Researcher: What surface of the target does this binder cover?

Modeller: A mostly helical patch on a LAGLIDADG homing endonuclease domain-containing protein from Thermofilaceae, where aromatic and aliphatic side chains lie among charged ones. The structures and binding changes here are all computed from predicted interfaces, not measured.

Researcher: The target sequence is: MSREPLRRVSYTERKSKKAEHGGVVQVCHFYPYTYSKKPEVSAVCPWSELVLFAESLGARLSGKRSLRVGDGVYKRLLVFGVVRERIRDPSKAGELREIVAGLDEYELHFWFAKFIAATERGRQALNRPARAFRVLYGLD

The binder is a 116-residue nanobody, starting as: EVQLVESGGGLVQPGRSLTLSCAASGFTVEDNLMGWYRQAPGKQRELVAAIIMRRIRYADSVKGRFTISRDNAKNSIYLQMNSLRPEDTALYYCAALDLLSFAEYWGQGTQVTVSS

Computed backbone of the complex, before any changes:
Amino acid sequence: MSREPLRRVSYTERKSKKAEHGGVVQVCHFYPYTYSKKPEVSAVCPWSELVLFAESLGARLSGKRSLRVGDGVYKRLLVFGVVRERIRDPSKAGELREIVAGLDEYELHFWFAKFIAATERGRQALNRPARAFRVLYGLD
Amino acid sequence: EVQLVESGGGLVQPGRSLTLSCAASGFTVEDNLMGWYRQAPGKQRELVAAIIMRRIRYADSVKGRFTISRDNAKNSIYLQMNSLRPEDTALYYCAALDLLSFAEYWGQGTQVTVSS
């Protein structure tokens, strides 16, 4: 059985204007192909939370700062990261993981496609669909 | 202009039933995401039931007692509330989500009070 091409997720650290004191945040970068030079989405999301989710979906960490994952895992990680950046209460990360893991293939494709389309208009365009996700699934 | 108008709230005794209705105008319920939320005094608004794409979701506290339904011909959604309990007392809101713009619309709410 042939396997689909792997996609890449990595992170960098940057200073955050939203952090009150000396804030360093991790920015997760979602690459549609392992060889891509530019991410299609970036999201402020703790890397450890993304890795935990990836491992719960059966993925294996392959590097210090990167994951190489199949299509289904990639889409769930991307949806998780986009929404996670916009959650005010970090204790809801577990609930978010359960919701995203439980999306059927139709729901996953819908949210993934909407988030990808929004990024073509800039990262601020993610705010509205991400809020809609939080309201609809009770995370707001 | 999108409008969502809730009706059917009232004062009922525990164990009784109510049906809430939400009539939509300027917005097609069939093509979009619809749900019911409630807010009790001093509490955060919480999801009660939603029709999400092809699936229906319920809050754990209402599963088996409440049923959401959709009537496309009347452009309306409903919430059948059975076996009502005092803790179901709240202001109930109809909510809509436009699938193209992701604009949110909220009704003004209808009060449900469950008391002896």

Numbering runs sequentially along each chain, with no antibody scheme. Should I expect the binder mutation R54G, in CDR2, to leave binding intact or change it?

Modeller: Change it, for the better, according to the prediction. R54 forms a salt bridge with target D104, whereas glycine has no lasting contact. Losing a bridge doesn't explain a gain, though glycine may let the loop settle more comfortably. This candidate becomes the incumbent, the design that the next mutation is made on and compared with.

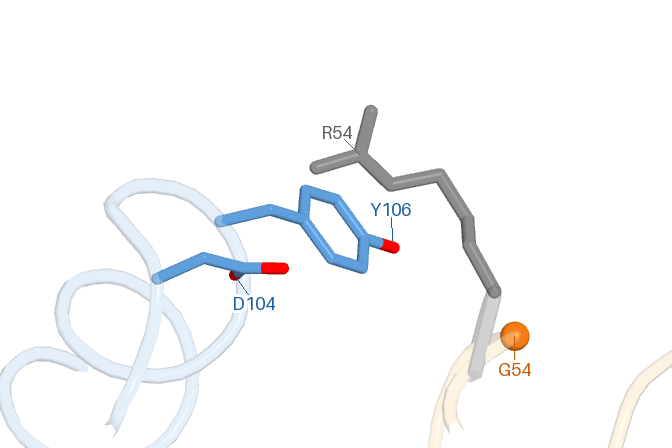
R54G near target D104 and Y106, with the old side chain in gray, the new in orange and target residues in blue. Dashes in these pictures mark polar contacts in a single prediction; the text follows the consensus of the predictions, so the two can differ.

Researcher: Is binding diminished by L99E, in CDR3?

Modeller: No, it is predicted to be enhanced, and the mutation is kept. Leucine rests against target F110 and has a backbone hydrogen bond to target K114. Glutamate retains only that bond. Its negative charge may suit the nearby lysine, but no salt bridge appears, so that is an inference.

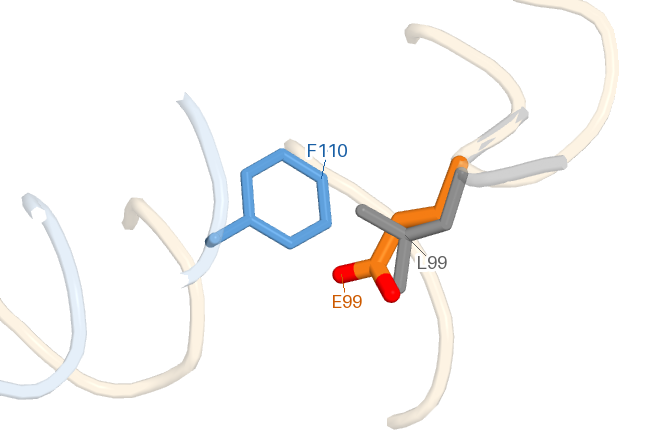
L99E beside target F110.

Researcher: What does L33P, in CDR1, do to binding?

Modeller: It strengthens predicted binding and joins the incumbent. Both residues lie against target L136. Elsewhere, binder M53 picks up contact with target W111, while binder E99 loses its bond to target K114. Proline restricts the backbone, so it may steady the loop while preserving the hydrophobic contact.

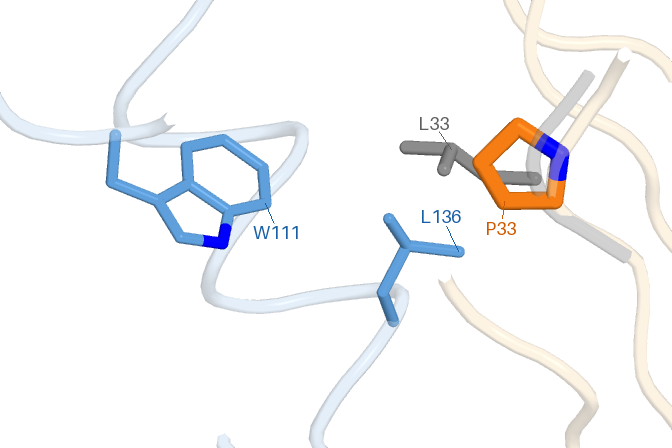
L33P with target W111 and L136.

Researcher: Rank E104R, in CDR3, against the incumbent: which binds more strongly?

Modeller: The incumbent, by a wide predicted margin, so it stays. Binder E104 lies against target R131 and forms a salt bridge with it. With arginine there, no reliable bound arrangement emerges, so I can't describe new contacts. Replacing an attraction with two facing positive charges is the likely problem.

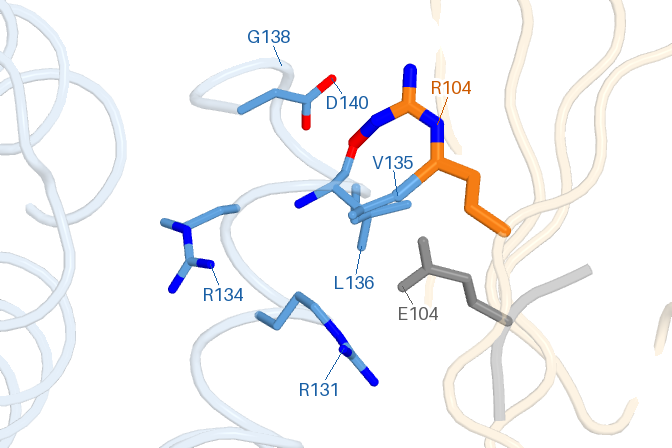
E104R with target R131, R134, V135 and their neighbours.

Researcher: Does the L100G candidate retain less affinity than the incumbent?

Modeller: No, its computed affinity is about the same. This CDR3 leucine only grazes target K114, and glycine makes no consistent contact, so the side chain seems to contribute little. The incumbent keeps L100.

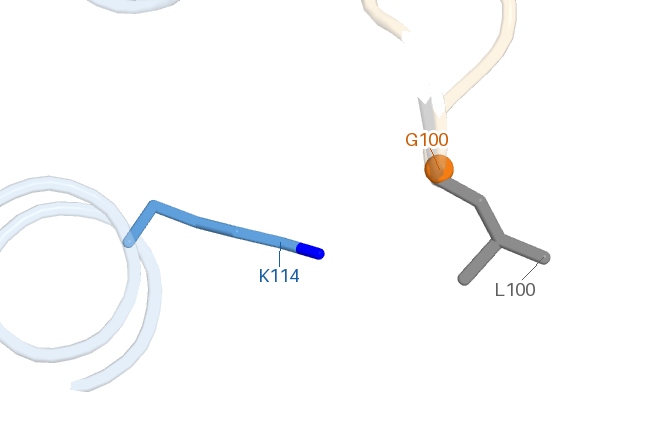
L100G near target K114.

Researcher: Sort E99D into one of three bins: stronger binder, weaker binder or no change.

Modeller: Weaker binder, as modelled, so E99 stays. In the incumbent, this glutamate now touches target F110. Aspartate does too, and adds a backbone hydrogen bond to target K114. CDR2 contacts also shift: R55 gains packing with target D104 and R57 a salt bridge with target E107, but M53 leaves target Y106 and W111, and R57 leaves target I99. The charge is unchanged, so the shorter side chain may cost hydrophobic packing indirectly.

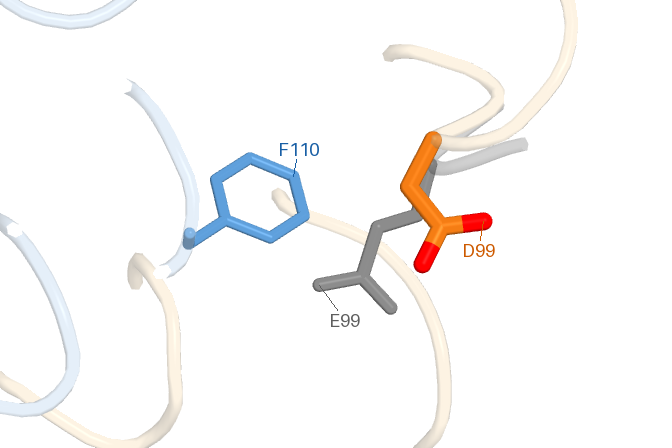
E99D beside target F110.

Researcher: Should I expect L97F, in CDR3, to leave binding intact or change it?

Modeller: Expect a change for the better, and F97 is carried forward. Leucine contacts target A132 and L136; phenylalanine reaches V135 as well, and its larger ring probably covers this hydrophobic patch more fully. Binder L47 also meets target G138, and binder E99 regains its bond to target K114. In exchange, binder Y37 loses a hydrogen bond to the backbone of target L136, and binder M53 parts from target E107 and W111.

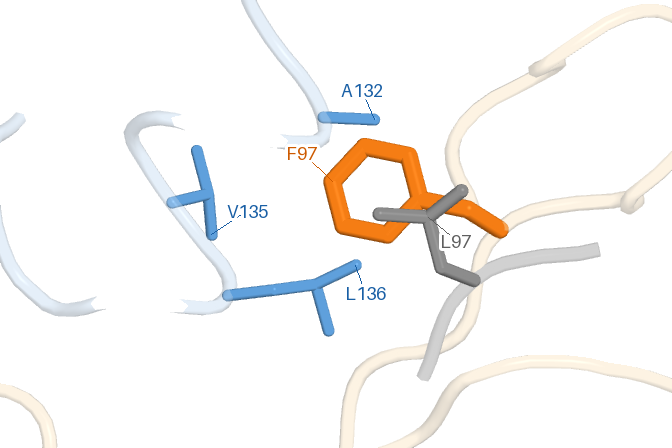
L97F with target A132, V135 and L136.

Researcher: Is binding diminished by the reversion E99L?

Modeller: Yes, predicted binding is diminished, and glutamate remains. Leucine keeps the backbone bond to target K114 and adds contact with target F110, while binder M53 meets target E107. Those additions don't explain the decline. Glutamate outranks leucine in both backgrounds and also outranks aspartate, suggesting that charge and length matter together.

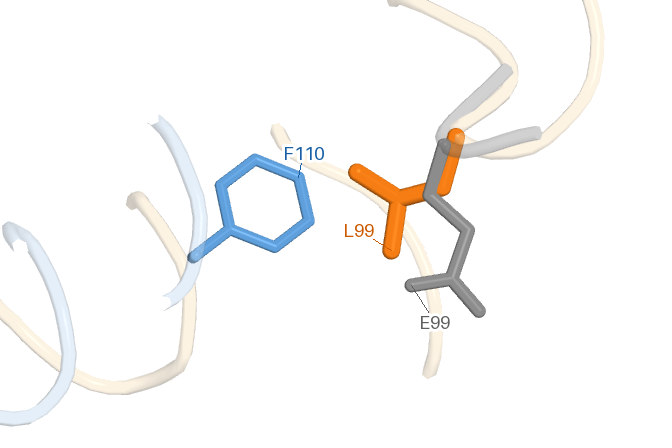
E99L beside target F110.

Researcher: What does D98L, in CDR3, do to binding?

Modeller: Nothing notable; modelled binding holds steady. Neither residue has a persistent partner on the target, which probably explains why such different chemistry is tolerated. Binder E99 gains packing against target K114 without evident benefit. D98 stays.

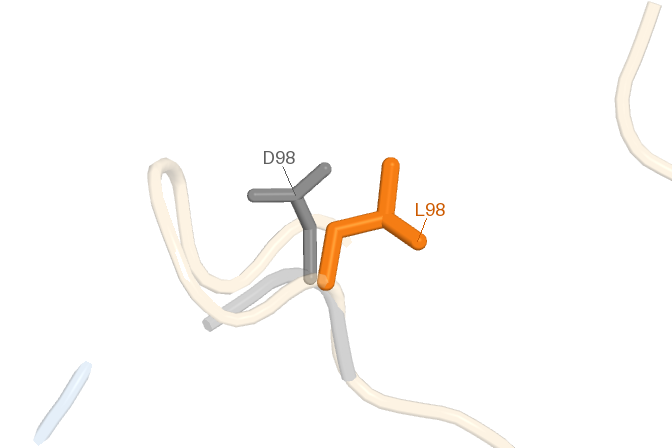
D98L, with no target residue close enough to be drawn.

Researcher: Rank M34W, in CDR1, against the incumbent: which binds more strongly?

Modeller: Neither; they are predicted to be equivalent, and M34 is retained. Tryptophan, like methionine, only brushes target L136, so its bulk adds little directly. Nearby, binder A50 gains contact with target L136, while binder I52 trades that residue for target F110 and W111, with no net advantage.

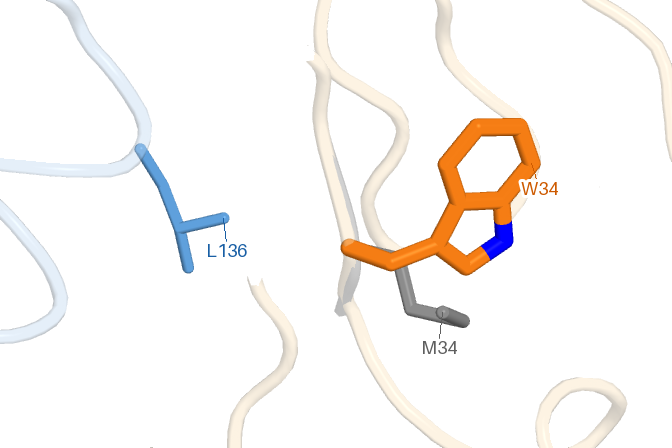
M34W near target L136.

Researcher: Does I52Y, in CDR2, retain less affinity than the incumbent?

Modeller: Yes, far less in the prediction, so I52 stays. Isoleucine nestles against target L136 and Y137. Tyrosine still touches Y137 and forms hydrogen bonds to it and to target E107, but loses L136. I infer that this spot needs a compact hydrophobic side chain, and that new polar bonds cannot make up for a poorer fit.

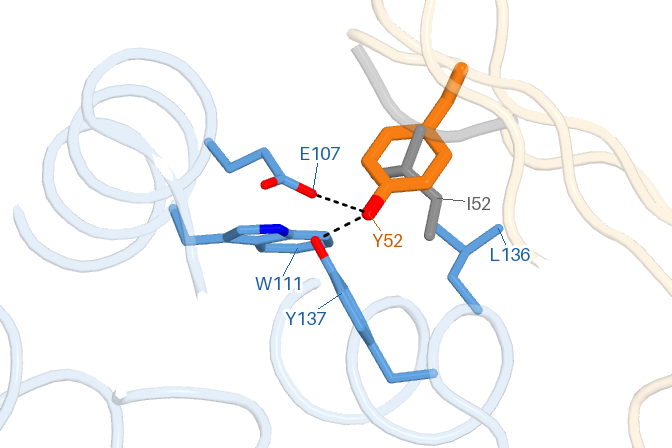
I52Y with target E107, W111, L136 and Y137.

Researcher: Sort F102I, in CDR3: stronger binder, weaker binder or no change?

Modeller: A weaker predicted binder, and it is set aside. Phenylalanine spans target F110, W111, K114, R128, P129 and A132. Isoleucine loses both aromatic partners and A132, probably because its short, branched side chain cannot reach them. Binder M53 gains contact with target E107, and binder L100 a backbone hydrogen bond to target K114, but these don't compensate.

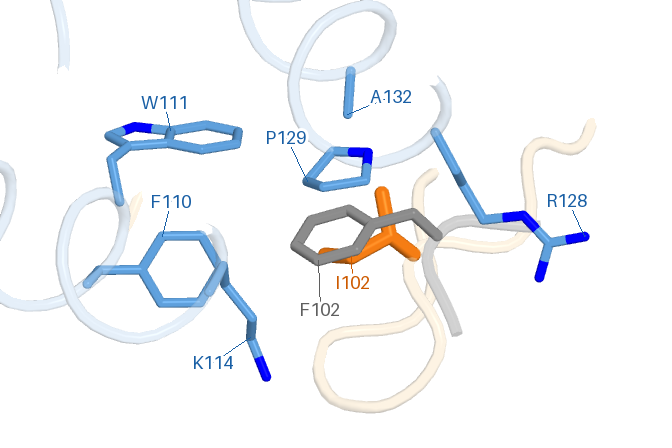
F102I among target F110, W111, K114, R128, P129 and A132.

Researcher: Should I expect F102M to leave binding intact or change it?

Modeller: Expect it to stay intact. Methionine keeps all of phenylalanine's partners except target K114, and binder M53 again meets target E107. Set beside isoleucine, this suggests that reaching target F110, W111 and A132 matters more than having a ring. With no gain, the incumbent keeps F102.

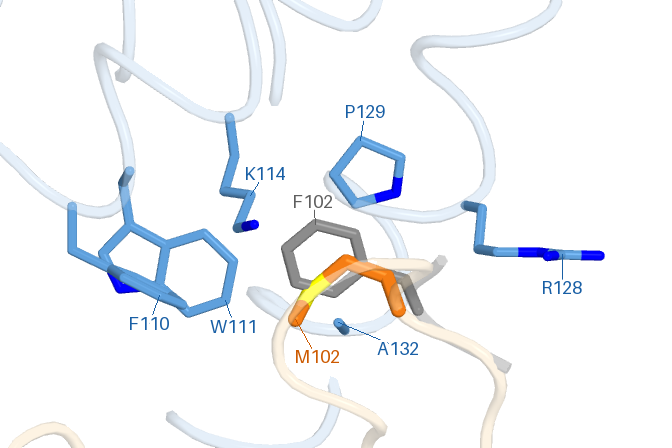
F102M among target F110, W111, K114, R128, P129 and A132.

Researcher: Is binding diminished by M53F, in CDR2?

Modeller: No, computed binding is undiminished, though no better. Methionine leans on target F110, and phenylalanine adds target Y106. Either hydrophobic side chain appears adequate here, and M53 remains.

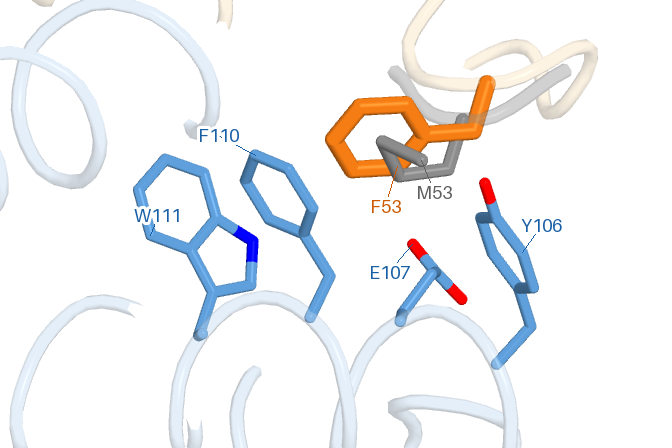
M53F with target Y106, E107, F110 and W111.

Researcher: What does P33W do to binding?

Modeller: It weakens predicted binding, so proline stays. Tryptophan keeps the contact with target L136 and extends to target F110 and W111. Binder M53 gains target E107 and W111, and binder R55 forms a salt bridge with E107, while binder E99 loses its bond to target K114. The broader contact doesn't account for the result. Since proline outranks both leucine and tryptophan, its compactness or its hold on the loop may be what counts.

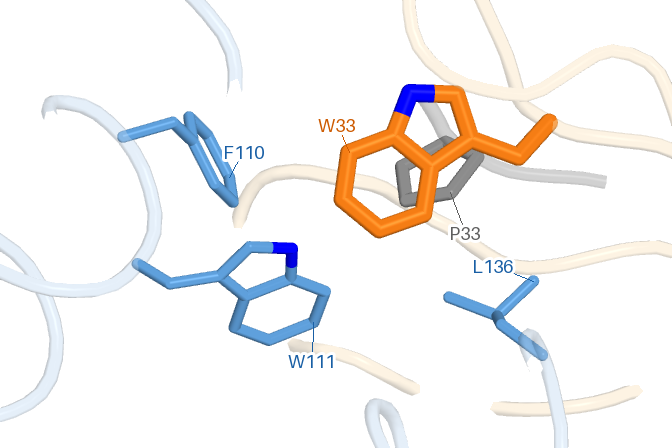
P33W with target F110, W111 and L136.

Researcher: Rank E104Y against the incumbent: which binds more strongly?

Modeller: The incumbent is predicted to bind more strongly, and it stands. Tyrosine still lies against target R131, but a hydrogen bond replaces the salt bridge. Binder R57 gains a hydrogen bond to the backbone of target G102, and binder R45 no longer sits close to the like charge of R131, yet neither change rescues the candidate. Together with E104R, this points to a preference for negative charge here.

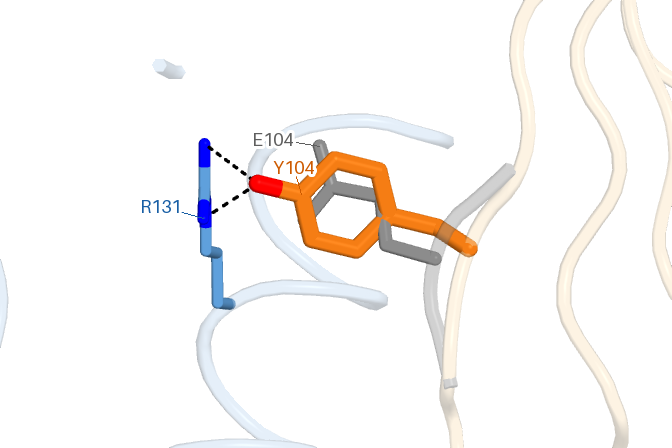
E104Y beside target R131.

Researcher: Does S101Y, in CDR3, retain less affinity than the incumbent?

Modeller: No, its expected affinity is much the same. Serine and tyrosine both merely skim target R128, so the ring seems to find nothing more to hold. S101 is kept.

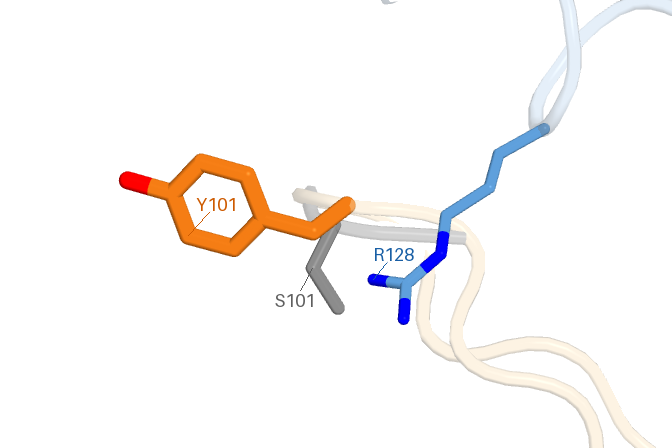
S101Y near target R128.

Researcher: Which bin takes R57F, in CDR2: stronger binder, weaker binder or no change?

Modeller: Weaker binder, by prediction, so R57 remains. Arginine lies along target I99 and Y137, whereas phenylalanine touches only Y137. Binder R55 also loses contact with target Y106. Arginine's long, flexible chain can provide packing as well as charge, and a rigid ring may be unable to follow the same path.

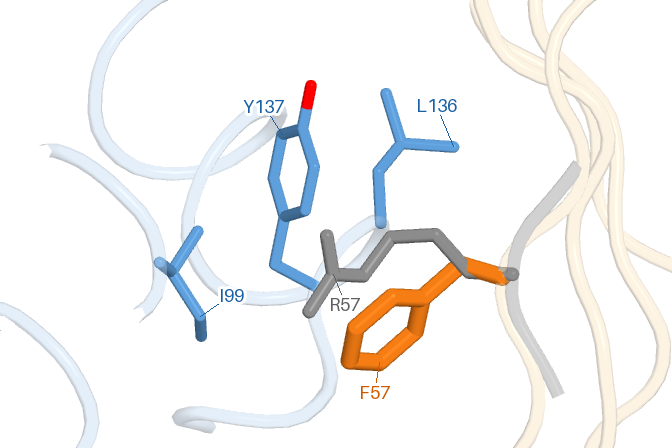
R57F with target I99, L136 and Y137.

Researcher: Which candidate ranks highest overall?

Modeller: The one carrying L33P+R54G+L97F+L99E, which is predicted to bind far better than the starting design. Its sequence is: EVQLVESGGGLVQPGRSLTLSCAASGFTVEDNPMGWYRQAPGKQRELVAAIIMGRIRYADSVKGRFTISRDNAKNSIYLQMNSLRPEDTALYYCAAFDELSFAEYWGQGTQVTVSS

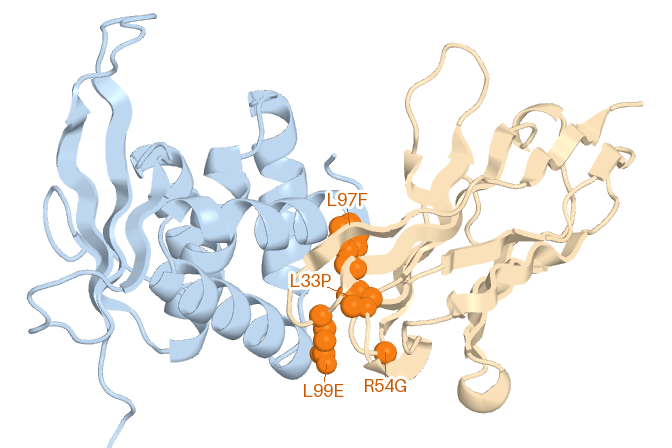
The whole final complex, with the target in pale blue, the binder in pale orange and the side chains that differ from the start as orange spheres.

Researcher: What does this target want from a binder?

Modeller: The predictions favor a closely fitted hydrophobic centre. That means binder F97 over target A132, V135 and L136, compact binder I52 against target L136 and Y137, and phenylalanine or methionine at binder position 102 to reach target F110 and W111. The framework contributes contacts too, with Y37 and W106 against target V135, although no candidate tests them.

Around that centre, they favor binder E104 paired with target R131, glutamate at binder position 99 near target K114, and the long binder R57 across target I99 and Y137. Proline at binder position 33 and glycine at 54 are preferred, possibly for their effects on loop shape. Binder positions 34, 53, 98, 100 and 101 each tolerate the one substitution examined, without gain.

Above all, the predictions argue against reversing the charge at binder position 104 or placing tyrosine at 52. They also disfavor tyrosine at 104, isoleucine at 102, tryptophan at 33, phenylalanine at 57, and aspartate or leucine at 99. On this surface, suitable reach, shape and charge appear to matter more than simply adding contacts.